# Tuning a nanobody against a MORN motif protein

The starting design is a nanobody (VHH) modelled against a MORN motif-containing protein from an Acidobacteriota bacterium. Every structure and binding change here comes from computation, not experiment.

Target sequence, possibly one domain of the protein: MAVLTEEMIINNQYTGDGEYTWVTGKKYEGPWVNGLQDGEGKETEPEGHVYEGGFVEGERIGSYKKTFVNGVICEAVINEVGAAPINCVYSNIPENLQHLFNADGTLK

Starting nanobody: DVQLQASGGGSVQAGGSLRLSCVASQNIDIRWQLGWYRQVPGSQRERVALIRNGNTDYAGSVEGRFTISRDNAKNSIYLQMNNLKPEDSAVYYCRALYEDSYWGQGTQVTVSS

Structure prediction before any mutation:
């Protein structure tokens, strides 16, 4: 997978697969269209949380899996640009947090 | 965080013109992708125009009629809309993207036949 530069993304509006890391440490790996994340990708947040799912024109959208740095996993859906996630189901919940969740993984 | 304030919407007859403005609360430089999107109730937001470091891209339905621009000194993004058609009626949102995406609150454009 190509390691992209700011010039490739910003100036040349890169289209293809590639990885890029912003100055905060946020990293994206996956497809790009016209310099925007677009398709099924992996985004590592600066604190270490990992999002795996769909992107459309630089926005997270569609079904996704988010793995938090503490190991908790969230599977959810974003149905439109700017919307909050829905159908949130959590798993791999540490014992000290299990009281916050129903048996099916949804938040109480 | 960047706050965006959109304005300039209104009602106009078909064939008319409007200029939308969007002011950012912080400096937005050439690295930022700036854009205008629009949304009709019941539909998803659709891309209208983008600009990043002087490179522009337009939806086919607006090419030749709309022009996106920026004024870095005023932290502002503009959309000049000419030869407006009823199908251009929508809420228009500005967007600023570098690492994270920020959206304005929207401004209504209504074009009458």
């Amino acid at each position: 997978m190509a390691v992209l530069t700011e010039e490739m993304i910003i100036n040349n509006q890169y289209t293809g697969d590639g990885e890029y890391t912003w100055v905060t440490g946020k990293k994206y790996e996956g497809p790009w269209v016209n310099g925007l994340q677009d398709g099924e990708g992996k985004e590592t947040e600066p604190e270490g949380h990992v999002y795996e799912g769909g992107f459309v024109e630089g926005e997270r959208i569609g079904s996704y899996k988010k793995t938090f740095v503490n190991g908790v996993i969230c599977e959810a859906v974003i149905n439109e640009v700017g919307a909050a996630p829905i159908n949130c189901v959590y798993s791999n919940i540490p014992e000290n947090l299990q009281h916050l969740f129903n048996a099916d993984g949804t938040l109480k | 965080d960047v706050q965006l304030q959109a304005s300039g919407g209104g009602s106009v007859q078909a064939g008319g013109s409007l200029r939308l403005s969007c002011v950012a609360s912080q400096n937005i430089d050439i690295r930022w992708q700036l854009g205008w999107y629009r949304q009709v109730p019941g539909s998803q937001r659709e891309r209208v125009a983008l600009i990043r470091n002087g490179n522009t891209d337009y939806a086919g339905s607006v090419e030749g009629r709309f022009t996106i621009s920026r004024d870095n000194a005023k932290n502002s993004i503009y959309l000049q809309m000419n030869n407006l058609k009823p199908e251009d009626s929508a809420v228009y949102y500005c967007r600023a993207l570098y690492e994270d995406s920020y959206w304005g609150q929207g401004t209504q454009v209504t074009v009458s036949s």

Residues are numbered sequentially along each chain, not by an antibody scheme. The nanobody's CDR1 and CDR2 sit against a target helix bearing Glu6, Ile10 and Asn11. CDR3 reaches from target Trp22 and Lys26 across to Glu59, while the framework meets target Glu57, Glu80 and Val81.

Substitutions are always in the nanobody. Each mutant is compared with the parent sequence, the best design up to that point.

## 1. Arg52Trp/Gly54Asp

What happens to binding if we go with Arg52Trp/Gly54Asp?

Prediction: It gets much weaker. In CDR2, Arg52 lies against target Ile10 and hydrogen-bonds to the backbone of target Gly35, while Gly54 has no steady contact. The mutant has no reliable pose, and either substitution could be responsible.

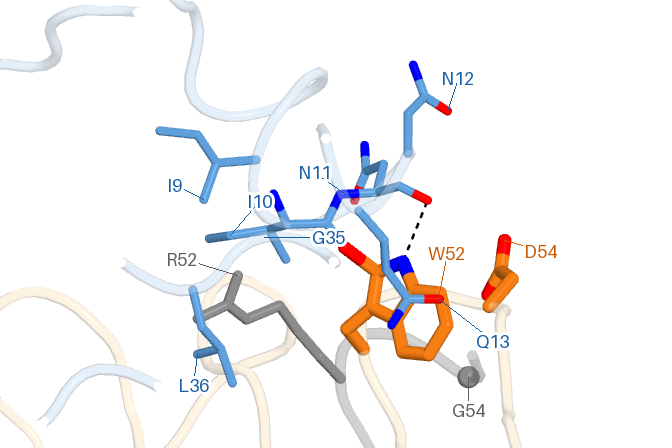
Arg52Trp/Gly54Asp near target Ile10, Asn11 and Gly35, with old side chains gray, new ones orange and target residues blue. Only one of the repeated predictions is pictured each time, with dashes for its possible hydrogen bonds; only those that persist from model to model count as bonds in the text.

## 2. Arg52Lys/Leu97Ile

Is the Arg52Lys/Leu97Ile version a better binder than the parent sequence?

Prediction: No, it is far poorer, and cannot be placed with confidence. Lysine keeps arginine's charge but lacks its reach and flat hydrogen-bonding tip, which may matter at target Gly35. CDR3's Leu97 only grazes target Leu36 and Gly58, but its replacement could also contribute.

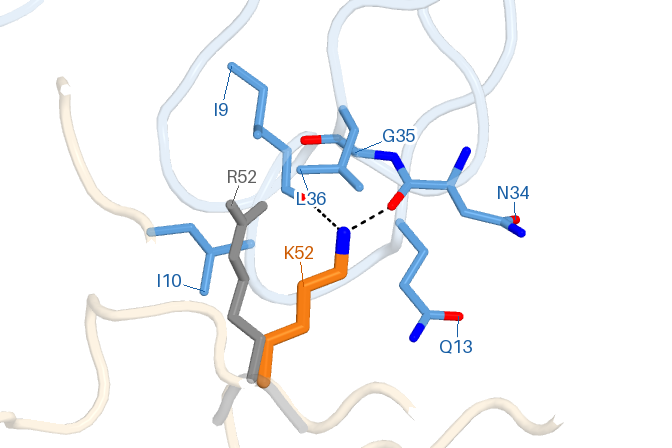
Arg52Lys beside target Ile10, Gly35 and Leu36.

## 3. Asn53Ser/Tyr98Leu

Does Asn53Ser/Tyr98Leu strengthen or weaken the complex?

Prediction: It weakens it, leaving the pose uncertain. CDR2's Asn53 touches target Ile10 and hydrogen-bonds to Asn11. CDR3's Tyr98 rests against target Trp22, bonds to it through the backbone, and hydrogen-bonds to Glu6. Serine may fall short, and leucine has neither ring nor hydroxyl.

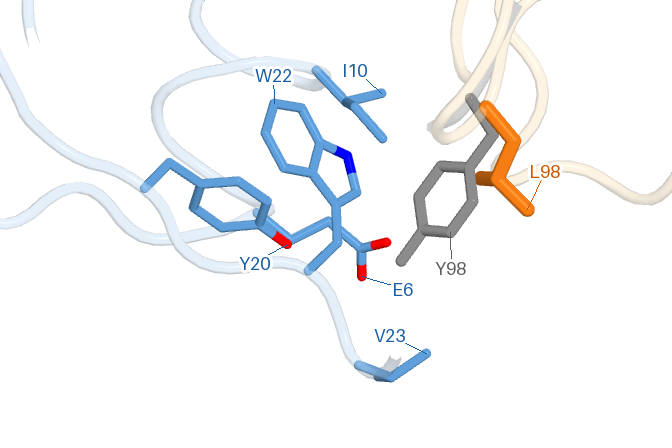
Tyr98Leu near target Glu6, Tyr20 and Trp22.

## 4. Asn55Tyr/Tyr98Ser

Would Asn55Tyr/Tyr98Ser hurt how the nanobody sticks?

Prediction: Yes, it is expected to hurt, and no dependable pose emerges. Tyrosine replaces a small CDR2 residue that hydrogen-bonds to the backbone of target Asn11, while serine removes the ring beside target Trp22. Their effects cannot be separated.

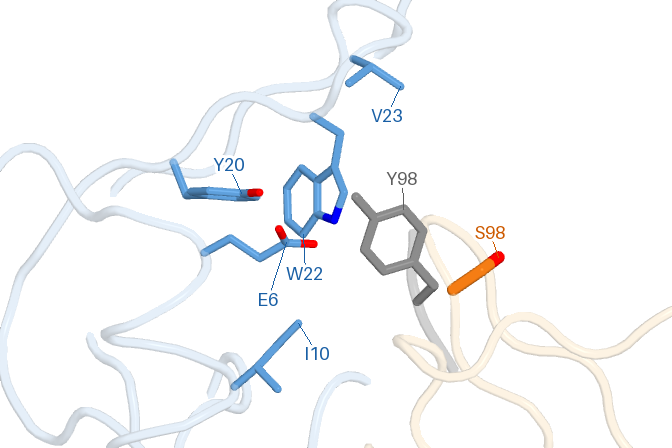
Tyr98Ser near target Glu6, Trp22 and Val23.

## 5. Arg52Asn/Arg95His/Glu99Pro

What does Arg52Asn/Arg95His/Glu99Pro do to binding?

Prediction: Binding gets much weaker, with no trustworthy pose. Besides shortening Arg52, this mutant puts a mostly neutral histidine where CDR3's Arg95 forms a salt bridge with target Glu59. Glu99 hydrogen-bonds to target Thr24 and, through its backbone, to Lys26. Proline, lacking a backbone NH, may suit that spot poorly.

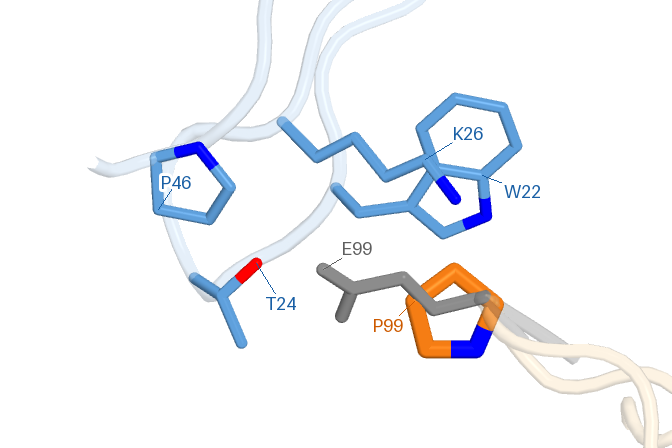
Glu99Pro, laid onto the earlier design's pose, near target Trp22, Thr24 and Lys26.

## 6. Arg31Tyr

Does Arg31Tyr make a better binder than the parent sequence?

Prediction: No, a far poorer one, whose placement is unclear. CDR1's Arg31 lies along target Glu6 and Ile10. A flexible, positive side chain plausibly suits that acidic neighbor better than a rigid, neutral ring.

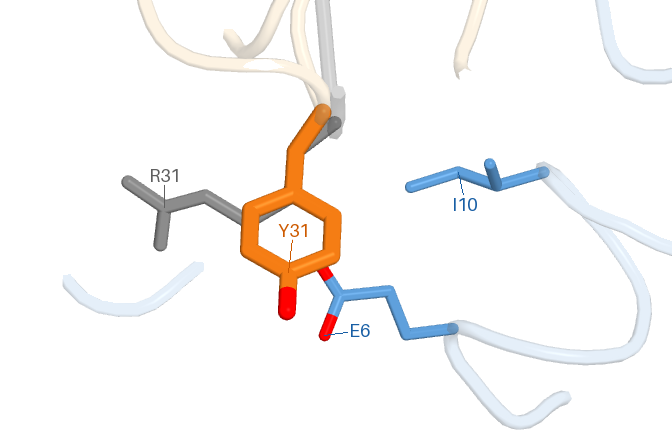
Arg31Tyr beside target Glu6 and Ile10.

## 7. Arg52Asn/Ser101Arg

Is the complex stronger or weaker with Arg52Asn/Ser101Arg?

Prediction: Much weaker, and the pose is unresolved. CDR3's Ser101 hydrogen-bonds to target Glu59. Arginine offers a complementary charge but may be too large, and the shortening of Arg52 is another possible cause.

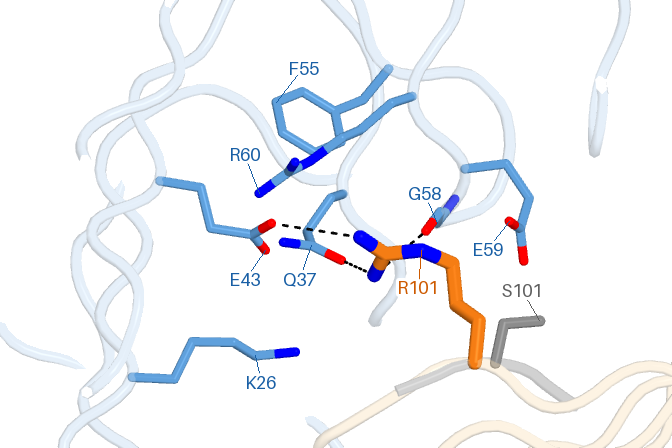
Ser101Arg near target Lys26, Gln37 and Glu59.

## 8. Tyr98Glu

Would Tyr98Glu harm binding?

Prediction: Yes, it should, and the model finds no convincing pose. Glutamate removes the ring from target Trp22 and could repel target Glu6. Since the leucine and serine mutants also fare worse, losing the tyrosine is the likely common thread.

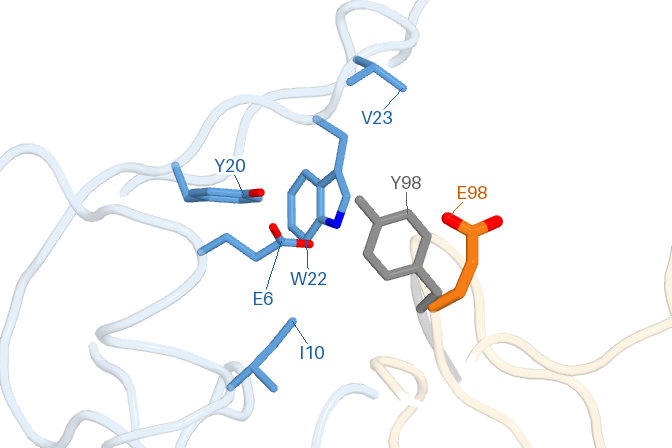
Tyr98Glu near target Glu6, Ile10 and Trp22.

## 9. Arg31Lys/Arg52Lys/Asn55Ser

What happens with Arg31Lys/Arg52Lys/Asn55Ser?

Prediction: Binding gets weaker, again without a reliable pose. All three original residues touch the target helix. The lysines preserve charge, so shape or hydrogen bonding probably matters too, though no one substitution can be blamed.

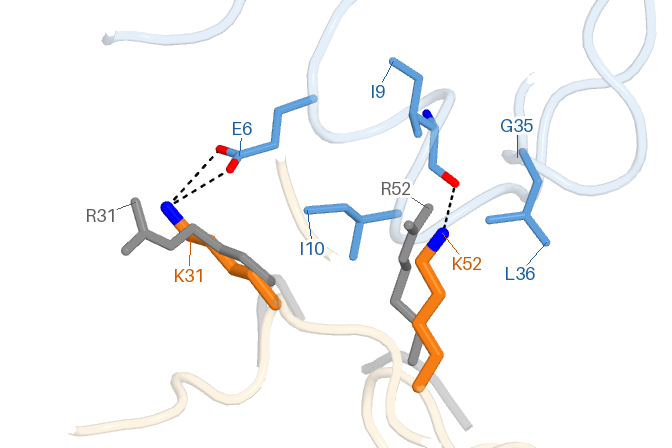
Arg31Lys/Arg52Lys near target Glu6, Ile10 and Gly35.

## 10. Ile30Tyr

Is the Ile30Tyr version a better binder than the parent sequence?

Prediction: Yes, it is the better binder. In CDR1, Ile30 only brushes target Ile10. Tyrosine settles against that residue and hydrogen-bonds to target Glu6, so its ring and hydroxyl appear to suit the helix's mixed greasy and acidic face. Tyr30 joins the parent sequence.

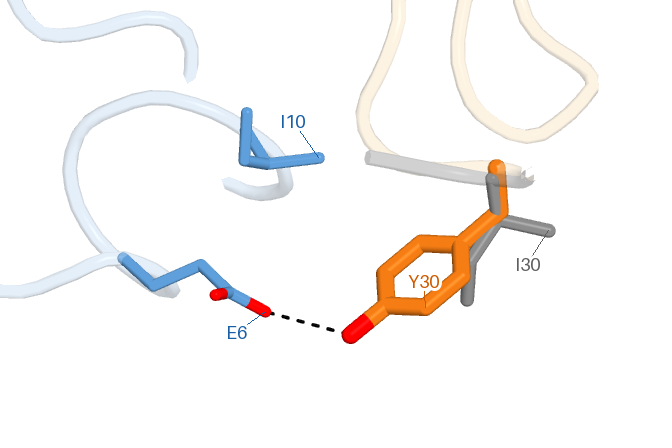
Ile30Tyr beside target Glu6 and Ile10.

## 11. Arg52Trp

Does Arg52Trp alone strengthen or weaken the complex?

Prediction: It weakens it greatly, and the pose becomes uncertain. This isolates position 52. Tryptophan offers hydrophobic surface for target Ile10, but probably cannot reproduce arginine's slender reach to the target's Gly35 backbone.

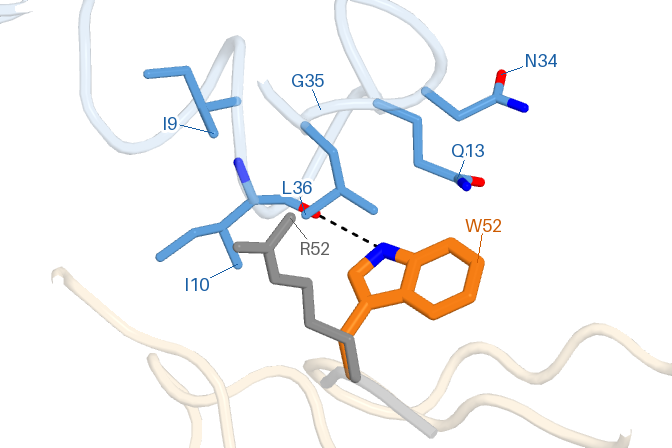
Arg52Trp near target Ile10, Asn34 and Gly35.

## 12. Ile28Leu

Would Ile28Leu hurt binding?

Prediction: No, it likely has no real effect. Neither side chain at this CDR1 position makes steady contact with the target. The parent sequence stays as it is.

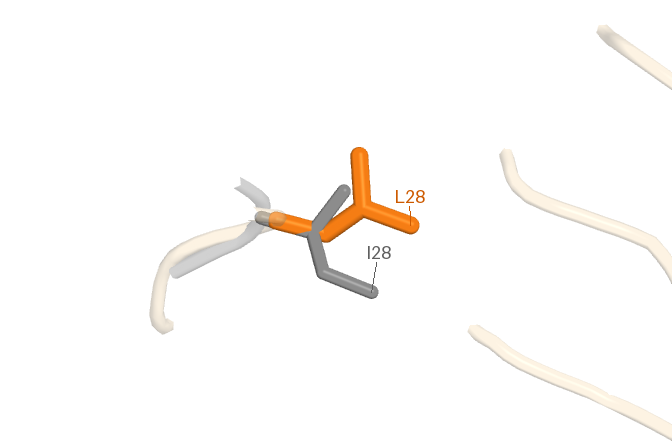
Ile28Leu, with no target residue close enough to draw.

## 13. Ile28Leu/Asp57Asn/Arg95Lys

How does binding respond to Ile28Leu/Asp57Asn/Arg95Lys?

Prediction: It improves. Lys95 keeps the salt bridge with target Glu59 but drops arginine's bond to the target's Glu57 backbone. Nanobody positions 28 and 57 remain without steady contacts. Elsewhere, Arg31 gains a salt bridge with target Glu6 and Gln44 engages target Asn79 and Glu80, while Tyr98 loses its backbone bond to Trp22.

Removing CDR2's Asp57 charge might help against this acidic target, but credit cannot be assigned. All three substitutions carry forward.

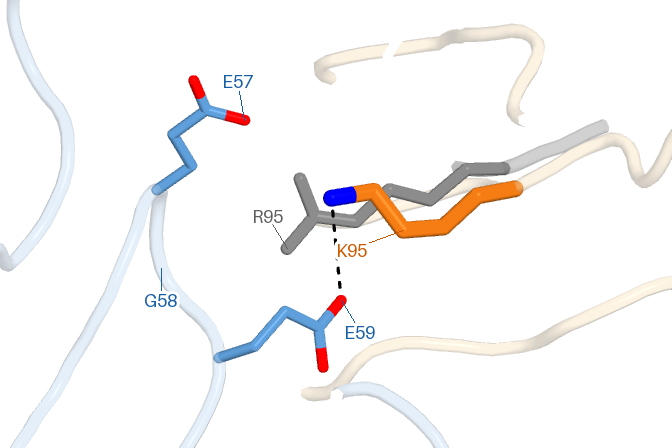
Arg95Lys beside target Glu57, Gly58 and Glu59.

## 14. Asn55Tyr/Ser101Asn

Does Asn55Tyr/Ser101Asn bind better than the parent sequence?

Prediction: No, it is far poorer, although both new residues add contacts. Asn55 now only skims target Gln13, whereas tyrosine lies against Gln13 and Asn11 and bonds to the latter's backbone. Asn101 keeps the hydrogen bond to target Glu59 and sits closer against it.

However, Arg31, Tyr37 and Arg52 lose polar links to target Glu6, Glu57 and Asn34, respectively. The added bulk may shift the fit.

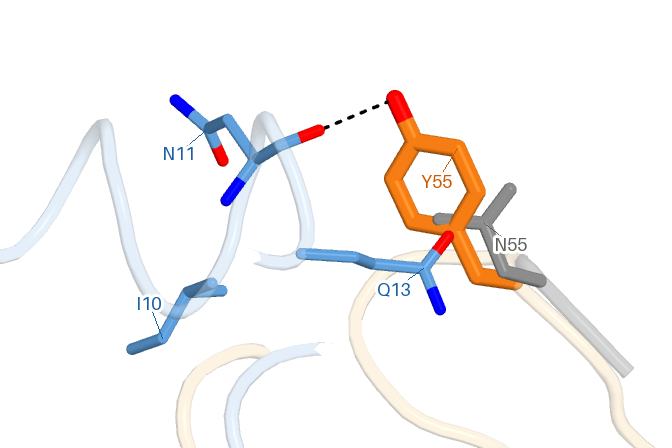
Asn55Tyr near target Ile10, Asn11 and Gln13.

## 15. Gln33Ala

Does Gln33Ala strengthen or weaken the complex?

Prediction: It strengthens it. CDR1's Gln33 presses against target Leu36, which alanine hardly reaches. Lys95 gains a hydrogen bond to the target's Glu57 backbone and Arg47 nestles against that glutamate, although the Arg31 salt bridge and Arg52's bond to target Asn34 go. Trimming a polar side chain beside a leucine may let the surfaces settle better. Ala33 is kept.

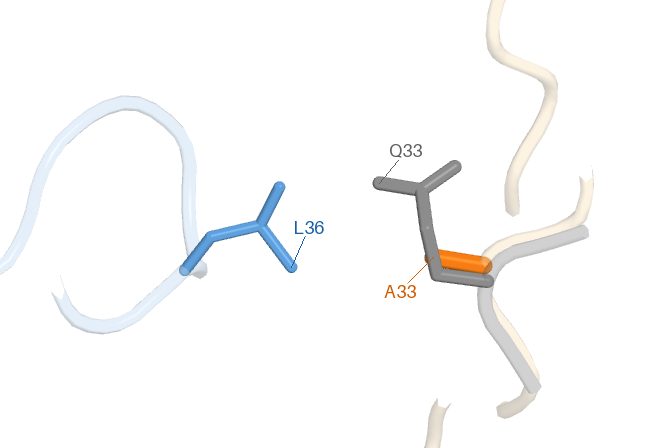
Gln33Ala beside target Leu36.

## 16. Tyr30Phe/Arg52Gln

Would Tyr30Phe/Arg52Gln hurt how the nanobody sticks?

Prediction: Yes, it is expected to. Phe30 still covers target Ile10 but has no hydroxyl for Glu6. Gln52 only grazes target Ile10 and the loop around Gly35, losing the backbone hydrogen bond. Either loss could matter, and Arg31 regaining its salt bridge does not make up for them.

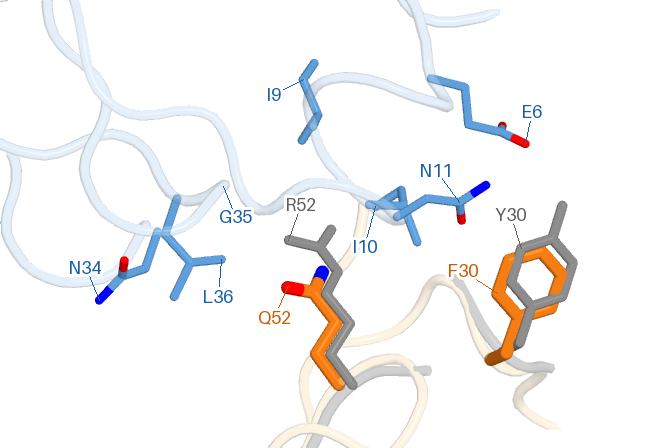
Tyr30Phe/Arg52Gln near target Glu6, Ile10 and Gly35.

## 17. Arg31Leu/Leu50Ile/Asn55Leu

What happens if we go with Arg31Leu/Leu50Ile/Asn55Leu?

Prediction: Binding gets much weaker. Leu31 loses arginine's contact with target Glu6, CDR2's Ile50 loses a faint touch on target Leu36 and Glu57, and Leu55 draws back from target Gln13. Nanobody Trp32 takes up contact with target Glu6 and Ile9, but Tyr30 lets go of the helix and Tyr37 of Glu57. CDR1 appears to rearrange unfavorably.

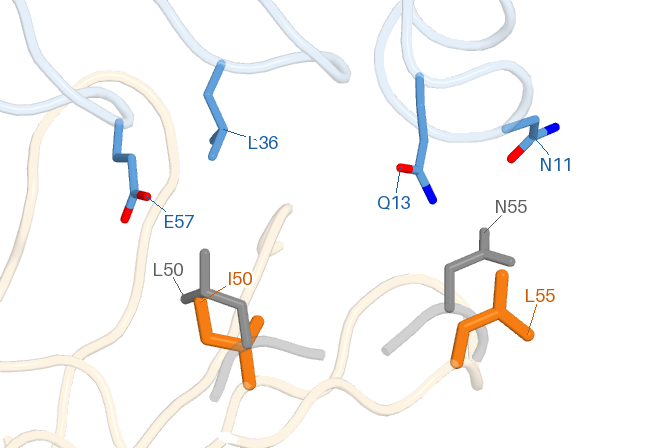
Leu50Ile/Asn55Leu near target Gln13, Leu36 and Glu57.

## 18. Leu97Lys/Glu99Asp

Is the Leu97Lys/Glu99Asp version a better binder than the parent sequence?

Prediction: Yes, it is. Lys97 adds contact with target Leu36 while keeping Gly58, and its charge may suit the acidic surroundings. The shorter Asp99 preserves glutamate's contacts with target Trp22, Thr24 and Lys26. Tyr98 recovers its backbone bond to target Trp22 and also meets Val23.

On the other hand, Tyr37 loses its bond to target Glu57, and Asp100 comes near the like-charged target Glu45. Both substitutions are kept, with neither tested alone.

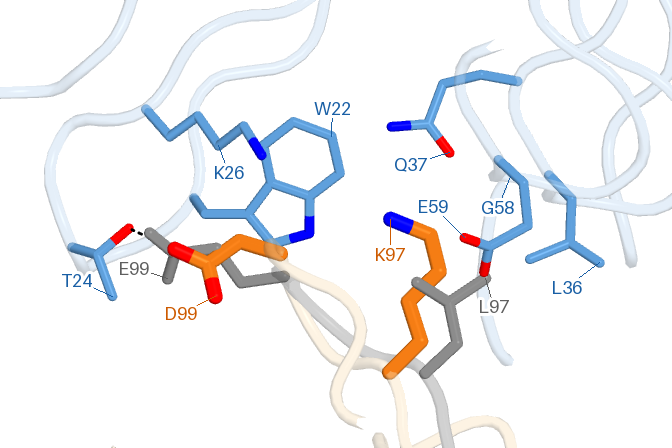
Leu97Lys/Glu99Asp near target Trp22, Thr24, Lys26, Leu36 and Gly58.

## What this target wants

The best design carries Ile28Leu/Ile30Tyr/Gln33Ala/Asp57Asn/Arg95Lys/Leu97Lys/Glu99Asp. It is predicted to bind far better than the start, with a confidently modelled interface.

Final nanobody: DVQLQASGGGSVQAGGSLRLSCVASQNLDYRWALGWYRQVPGSQRERVALIRNGNTNYAGSVEGRFTISRDNAKNSIYLQMNNLKPEDSAVYYCKAKYDDSYWGQGTQVTVSS

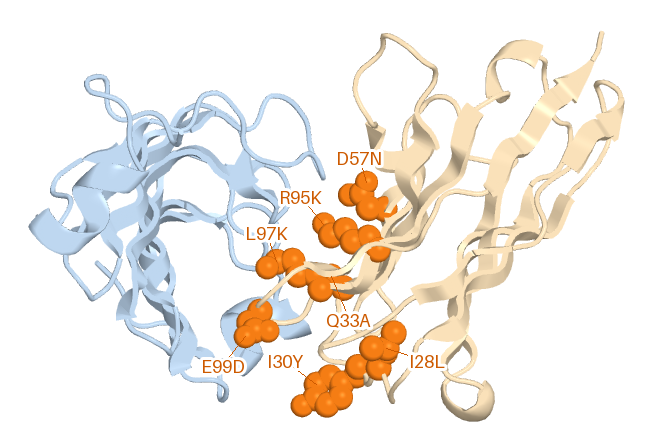
The final complex, with the target pale blue, the nanobody pale orange and side chains that differ from the start as orange spheres.

At the target helix, the predictions favor tyrosine at nanobody position 30, spanning target Glu6 and Ile10, and arginines at 31 and 52, the latter reaching the target's Gly35 backbone. The best design also retains asparagines at 53 and 55. Facing target Leu36, a small alanine is preferred to glutamine at 33.

In CDR3, they favor Tyr98 against target Trp22, with Asp99 and Asp100 by target Thr24 and Lys26. The acidic patch of target Glu57 and Glu59 is met by positive side chains at 47 and 95 and a small hydrogen-bonding Ser101. Lys97 fits alongside, though its individual benefit is unproven.

The predictions argue against replacing Arg31, Arg52 or Tyr98, and for caution with extra bulk at 55 and 101. New contacts are a poor bargain when established ones are lost around them.